User: The target is elongation factor 1-beta from a Thermoproteota archaeon, and the binder is a nanobody.

Target sequence: MGSVLMEIRVLLEVETDHEKVLESIRDSLSVSNAELLDFNKVPIAFGIEALNLLIRAPEEEEITTKVLDGIKNVEGVSSVEIGRTSRM

Starting design: QVQLVETGGGLVQPGGSLRLSCAASGFTVSDYAIGWARQVPGKGLEWVSYILTSGNTVYQDSVKGRFTISRDNAKSTVYLQMNSLKPEDTAVYYCATTGLWDEEDPTGSSWGQGTQVTVSS

A model of the two together, with the target as the first chain:
């Protein structure tokens, strides 16, 4: 029925292969029936990069928590922060 | 400094059309997903459409086939062509980018001021 669009920032551990992290993030999202629509990578500080993610997920109870927790557990992720969310 | 300016809103009859423009400055528009969200009275904020860094587009189900998002990189502008407008499309429409938000002001720096669209007889 409904969907929610989430913007999530993921900080990577130093010298982390962002492509492997993205693959693992996609796997984690599929468990919640969520989809990574787009991303961009930005430098934050010396040796530290962030991934800005645009995620579409079903509008379900606790979906934000499930998505955030799944991403936090991905190897190479040092922190996860949610930004804007919007209903579909 | 990042800046987004929406224009093109107005009053239109059901079945009519409007074209919204989002003029962007301070960043390269093709490097970010950019799109439109709307504040519908009584429903909170909902996203409408995004054009992705790939150039692919996504739409909310209720607007598919009626709305078309596009990007003109040379003009740093994103457009939303809205056709077959319905009263339920009435909202304030905001242009937004992913990844350009301030954690201390999540409602501020990566949104424009919004443009009102009113669809009414």
């Amino acid at each position: 029925m409904g969907s929610v669009l989430m913007e999530i920032r993921v900080l990577l551990e130093v010298e982390t292969d962002h492509e492997k992290v993205l693959e693992s993030i996609r796997d984690s999202l599929s468990v919640s029936n969520a989809e990574l629509l787009d991303f961009n990578k930005v430098p934050i500080a010396f040796g530290i990069e962030a991934l800005n993610l645009l995620i579409r997920a079903p509008e379900e109870e606790e979906i934000t928590t499930k998505v955030l927790d799944g991403i936090k557990n991905v190897e190479g992720v040092s922190s996860v922060e949610i930004g804007r969310t919007s209903r579909m | 400094q990042v800046q987004l300016v929406e224009t093109g809103g107005g009053l239109v009859q059901p079945g009519g059309s409007l074209r919204l423009s989002c003029a962007a400055s301070g960043f390269t528009v093709s490097d970010y997903a950019i799109g439109w969200a709307r504040q519908v009275p009584g429903k909170g904020l909902e996203w409408v459409s995004y054009i992705l860094t790939s150039g692919n587009t996504v739409y909310q189900d209720s607007v598919k086939g009626r709305f078309t998002i596009s990007r003109d990189n040379a003009k740093s502008t994103v457009y939303l062509q809205m056709n077959s407008l319905k009263p339920e499309d009435t909202a304030v429409y905001y242009c937004a980018t992913t990844g350009l938000w301030d954690e201390e002001d999540p409602t501020g720096s990566s949104w424009g001021q919004g443009t009102q669209v009113t669809v009414s007889s």

How does this design sit on the target?

Advisor: It lies across the target's beta strands. With each chain numbered sequentially, not by an antibody scheme, the binder's CDR1 and CDR2 loops meet target Leu37, Asp38 and Asn40, while binder Tyr50 rests on target Leu5 and Leu54. CDR3 covers target Glu7 to Arg9, Gly83 and Arg84. Framework Trp47 lies against target Leu5, Ser86 and Met88 and shares a backbone hydrogen bond with target Arg87.

All structures and binding changes here come from computed assessments of predicted interfaces, not measurements. Each step mutates the template, meaning the best design so far.

User: What does Y32F/G99L/W101F/T107G do?

Advisor: It gives a predicted gain and becomes the template. Binder Leu99 loses glycine's backbone hydrogen bond to target Arg9 and grazes target Asn40 and Asn52. Binder Phe101 trades target Glu7 for Glu81 and Ile82, and binder Thr98 and Leu100 gain hydrogen bonds. Binder position 32 stays on target Asn40, while 107 has no steady contact. No single mutation can take the credit.

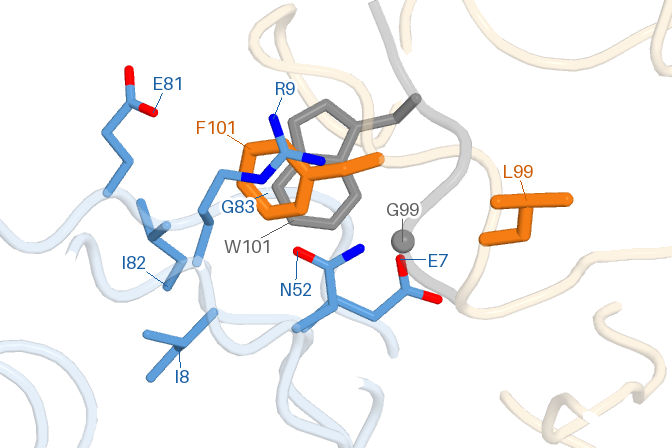
W101F and G99L near target Arg9, Asn52 and Glu81, with old side chains gray, new ones orange and target residues blue. Throughout, dashed lines are the polar contacts of just the one model drawn; the text counts only contacts that most of the models share.

User: What about Y50L?

Advisor: This is expected to be a much stronger binder, and it is carried forward. Binder Leu50 gives up tyrosine's hydrogen bond to target Glu7 and only brushes target Leu5, Leu54 and Met88. But the pose shifts, bringing binder Val58 onto target Met88 and binder Leu99 onto target Asp38 and Phe39. Removing the bulky ring may let other side chains settle more closely.

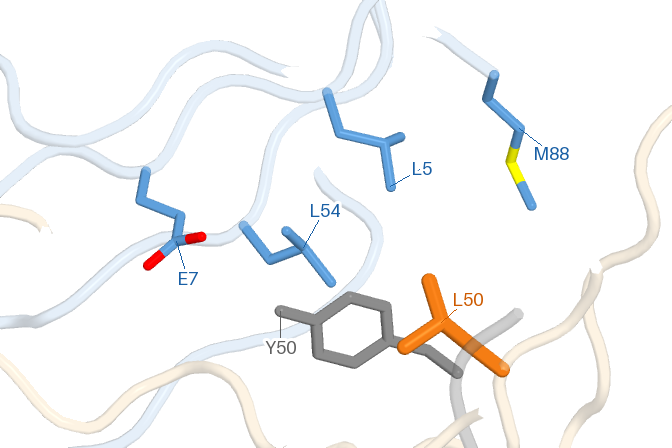
Y50L beside target Leu5, Glu7, Leu54 and Met88.

User: And L50Y/L52T?

Advisor: Predicted affinity is far lower, so the template stays. The variant has no reliable pose from which to read contacts. Restoring tyrosine undoes the previous gain and could suffice as an explanation, leaving the cost of replacing binder Leu52, which lay on target Leu37 and Asp38, unknown.

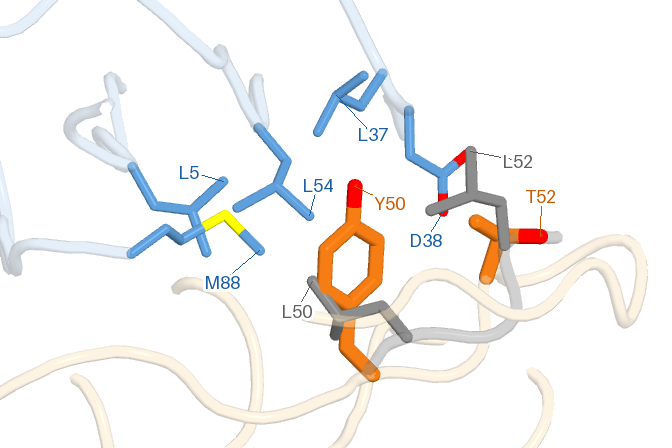
L50Y and L52T with target Leu5, Leu37, Asp38 and Leu54.

User: How does L50E/V58W/L99I/F101D fare?

Advisor: It is a large predicted loss, with no dependable pose. Binder Leu50 sat near hydrophobic side chains, and binder Phe101 touched target Ile8, Arg9, Glu81 and Gly83. Burying acidic groups at those sites could be costly, though the other mutations may also contribute.

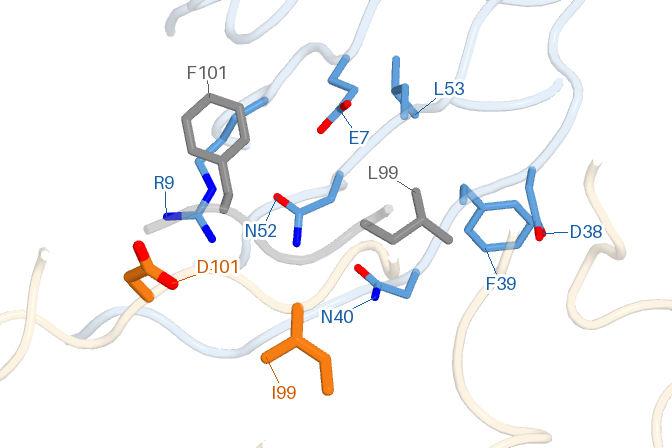
L99I and F101D overlaid on the template's pose, near target Arg9, Phe39 and Asn52.

User: What happens with D31Y/L50R/L52I/F101G?

Advisor: This step is predicted to destabilize the complex greatly, and its placement is uncertain. Glycine removes the ring that covered target Ile8 and Arg9, while arginine puts a charge where the binder faced target Leu5 and Leu54. Both are plausible causes, but neither is isolated.

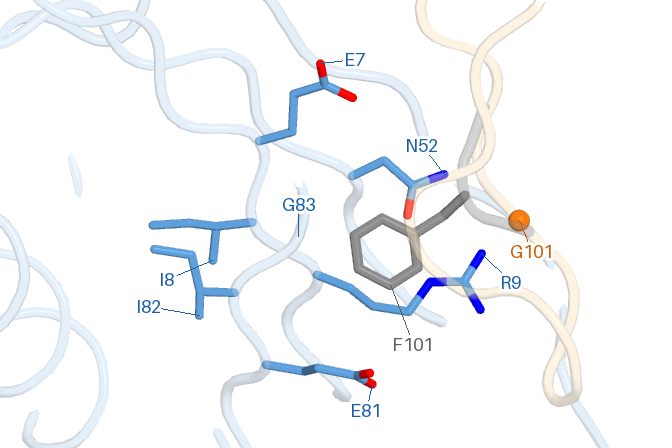
F101G overlaid on the template's pose, near target Ile8, Arg9 and Gly83.

User: And L52M/Y59F?

Advisor: It is expected to be a much weaker binder. Binder Met52 keeps leucine's contacts with target Leu37 and Asp38 and adds target Leu54, while binder position 59 stays marginal. Binder Leu99 loses its backbone hydrogen bond to target Asn40, but other contacts appear, so the size of the loss is not well explained.

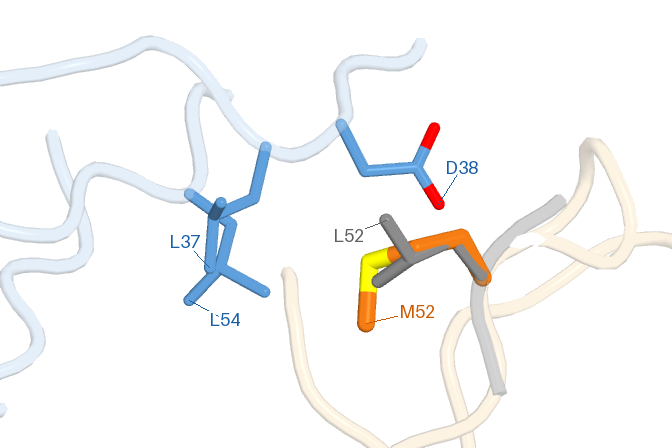
L52M beside target Leu37, Asp38 and Leu54.

User: What does L50Y/L99G do?

Advisor: It is predicted to be very harmful. Binder Tyr50 and Gly99 recover their hydrogen bonds to target Glu7 and Arg9, respectively. However, binder Leu99's packing against target Asp38, Phe39 and Asn52 to Leu54 disappears. That arrangement seems to be worth more than the recovered bonds.

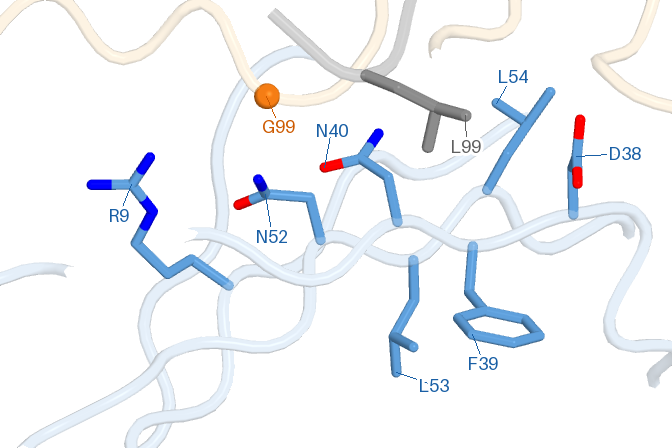
L99G among target Arg9, Asp38, Phe39 and Leu54.

User: What about V58I?

Advisor: It is predicted to be harmless but no help, so the template keeps valine. Binder Val58 touches target Leu37 and Met88, whereas isoleucine keeps only the latter. This site appears to accept either branched hydrophobic side chain.

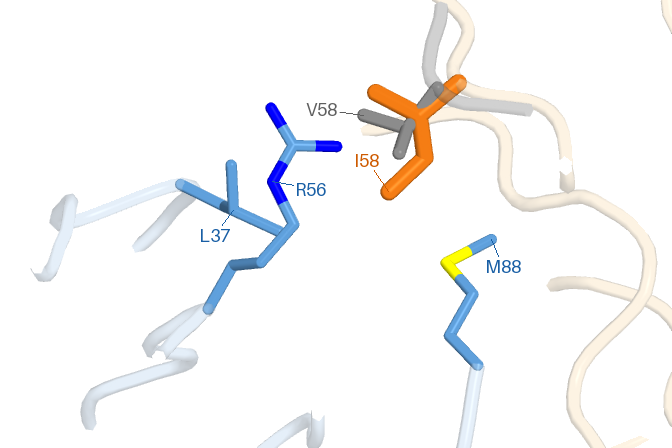
V58I near target Leu37, Arg56 and Met88.

User: And L99A?

Advisor: Predicted affinity is lower. Binder Leu99 reaches target Asp38, Phe39 and Asn52 to Leu54, whereas alanine merely grazes target Glu7. Because this mutation comes alone, it supports the idea that leucine's longer side chain usefully fills the space across these strands.

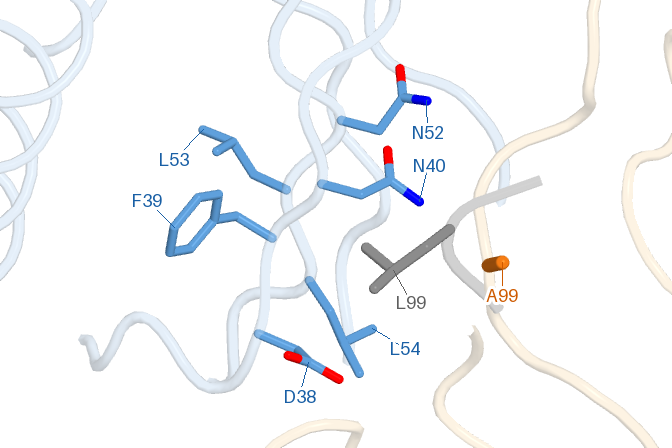
L99A beside target Asp38, Phe39, Asn52 and Leu54.

User: How does F32I fare?

Advisor: It is a predicted loss. Binder Phe32 only brushes target Asn40, and isoleucine has no lasting contact. Among other rearrangements, binder Leu99 loses its hold on target Asp38 and Asn40, so the ring may help indirectly by positioning CDR3.

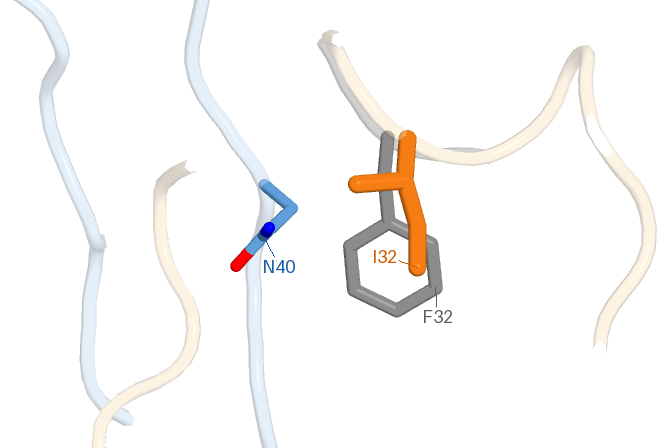
F32I near target Asn40.

User: What happens with I34T/F101W?

Advisor: The pair is predicted to stabilize the complex and becomes the template. Binder Trp101 keeps phenylalanine's contacts with target Ile8, Arg9 and Gly83 and exchanges target Glu81 for Asn52. Target Glu7 gains packing from binder Leu99 and a hydrogen bond from binder Ser109. The broader ring may suit this patch, but binder Thr34, though without steady target contact, could contribute indirectly.

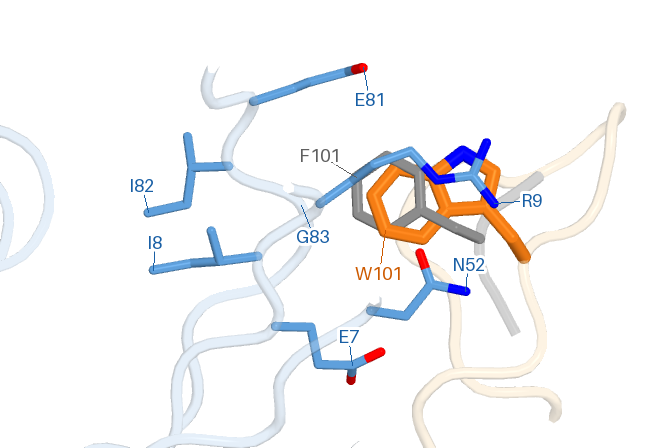
F101W among target Ile8, Arg9, Asn52 and Gly83.

User: And T97S/E104D?

Advisor: Predicted affinity is about the same, and the template stays. Neither binder position holds a steady contact before or after, which may be why these conservative swaps matter little.

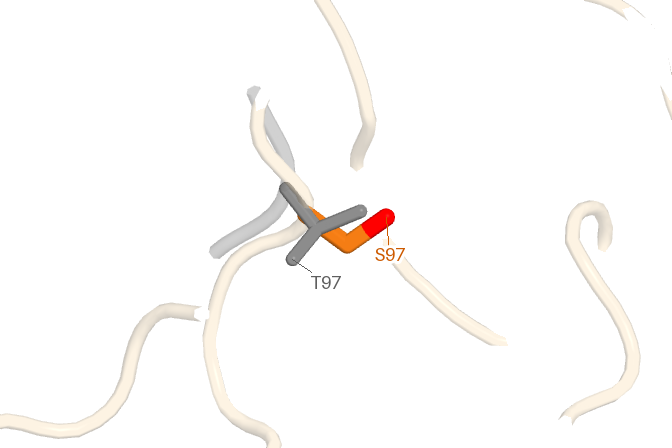
T97S, with no target residue close enough to show.

User: What does T98V/L99F/W101R/S109T do?

Advisor: It brings a large predicted loss. Binder Arg101 gives up tryptophan's packing and puts a positive charge near target Arg9, probably causing repulsion. Binder Val98 also loses target Leu54, binder Phe99 loses target Phe39 and the backbone hydrogen bonds, and binder Thr109 loses target Arg84, so the blame may be shared.

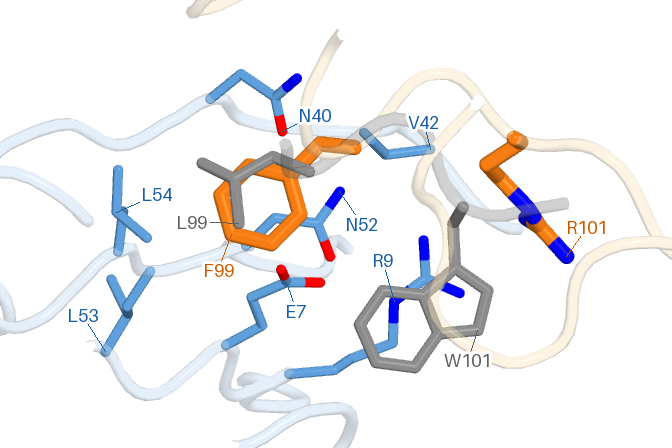
L99F and W101R near target Glu7, Arg9, Asn52 and Leu54.

User: What about E104D alone?

Advisor: It is predicted to be neutral and is not kept. Neither acidic side chain engages the target. This suggests that T97S was also neutral in the earlier pair.

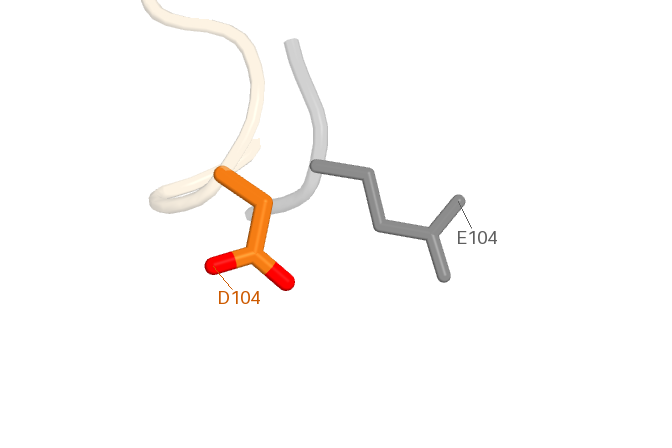
E104D, with no target residue near enough to draw.

User: And L52H/T98I?

Advisor: This is expected to be a far weaker binder, and it adopts a different pose. Binder position 52 leaves target Leu37 and Asp38 for Glu13, Ile48 and Ser78, while binder position 98 leaves target Glu7 and Leu54 for Leu11. The new contacts probably reflect a poorer fit at the original site, from either mutation or both.

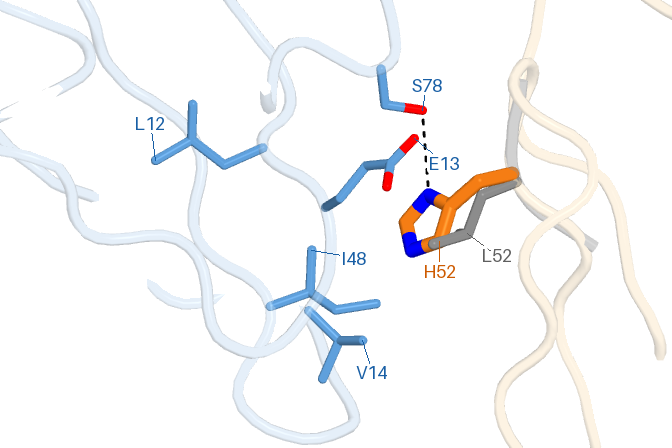
L52H near target Glu13, Ile48 and Ser78, with the old binder overlaid on the new pose.

User: How does L52I/V58F/L99I/G107D fare?

Advisor: Predicted affinity is much lower. Binder Ile52 loses target Leu37, binder Phe58 loses target Met88, and binder Ile99 loses target Glu7, Asn52 and Leu53. Binder Asp107 lacks even glycine's faint contacts. Isoleucine branches closer to the backbone than leucine and may fit these sites less well, although this step cannot separate the effects.

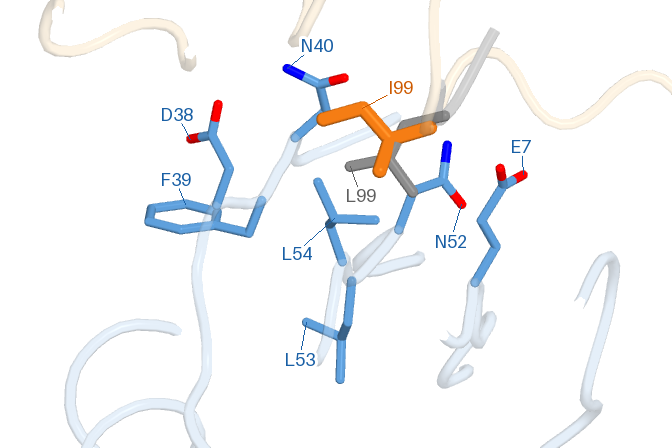
L99I among target Glu7, Phe39, Asn40 and Leu54.

User: What happens with L52Y/L99H?

Advisor: It is predicted to destabilize the complex severely, and no trustworthy pose emerges. The binder's leucines lay against target Leu37, Phe39 and Leu54, among others. More polar, rigid rings may be a poor match for those surfaces.

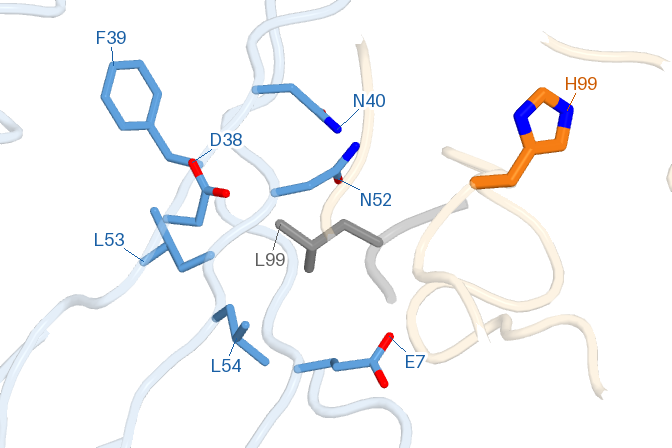
L99H overlaid on the template's pose, near target Phe39, Asn52 and Leu54.

User: And L52Y/T98F/L99I/S109Y?

Advisor: The combination is predicted to be very harmful, with the pose unresolved. In the template, binder Leu52 meets target Leu37, and binder Thr98, Leu99 and Ser109 gather around target Glu7. Large rings might crowd these sites, but there are no reliable contacts to confirm it.

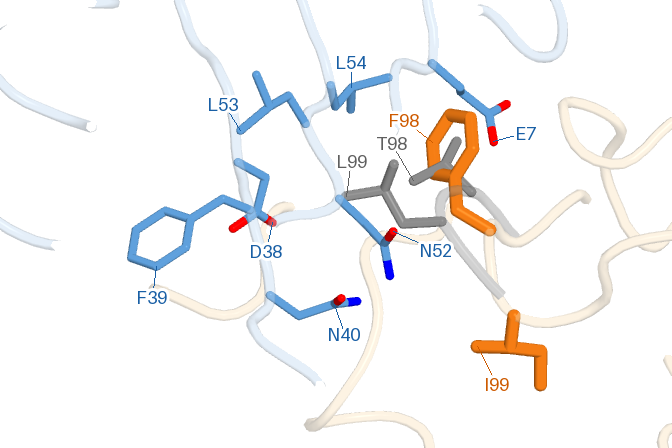
L99I and T98F overlaid on the template's pose, near target Glu7, Asn40 and Leu54.

User: What does D31P do?

Advisor: It is a predicted loss and is not kept. Binder Asp31 has no steady contact, and proline only skims target Asn40. Binder Leu99 gains target Asp38 but loses target Glu7 and Leu54. Proline restricts the backbone, so a change in CDR1 shape may spread to CDR3.

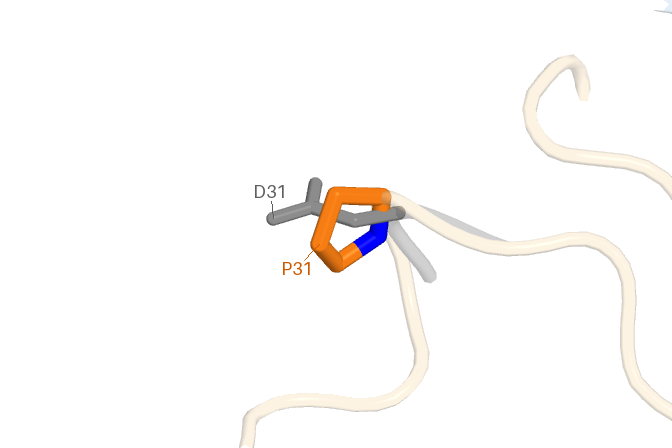
D31P, with no target residue close enough to appear.

User: Which design comes out best overall?

Advisor: The template formed by I34T/F101W, which is expected to be a much stronger binder than the start and has a confidently predicted interface. It carries Y32F/I34T/Y50L/G99L/T107G, with the original Trp101 restored.

Final design: QVQLVETGGGLVQPGGSLRLSCAASGFTVSDFATGWARQVPGKGLEWVSLILTSGNTVYQDSVKGRFTISRDNAKSTVYLQMNSLKPEDTAVYYCATTLLWDEEDPGGSSWGQGTQVTVSS

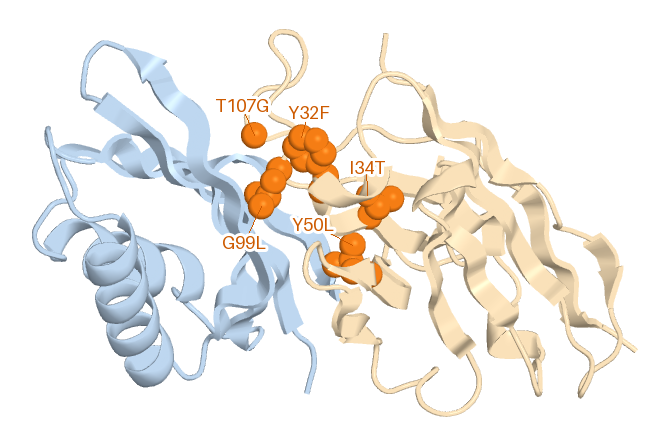
The final complex, with the target pale blue, the binder pale orange and side chains that differ from the start as orange spheres.

User: What does this target want from a binder?

Advisor: The predictions favor well-fitted hydrophobic packing across its strands. The clearest preferences are for leucine over tyrosine at binder position 50, apparently allowing a better pose, and for leucine at 99, reaching target Glu7, Phe39 and Asn52 to Leu54. They also favor an aromatic ring at binder 101, over target Ile8 and Arg9, and phenylalanine over isoleucine at binder 32.

Around these, the best design keeps binder Leu52 on target Leu37 and Asp38, and binder Val58, where isoleucine also serves, on target Met88. Small polar residues complete the fit: binder Thr53 at target Asp38, and binder Thr98 and Ser109 at target Glu7. Framework Trp47 and Trp111 add packing, and binder Glu46 forms a salt bridge with target Arg87, though no step tests those framework residues.

The predictions argue against shrinking binder Leu99 or placing proline at 31. They also disfavor charge at binder 50 or 101, replacing Leu52, and added bulk at 98 or 109, but those warnings rest on combined mutations and are less certain.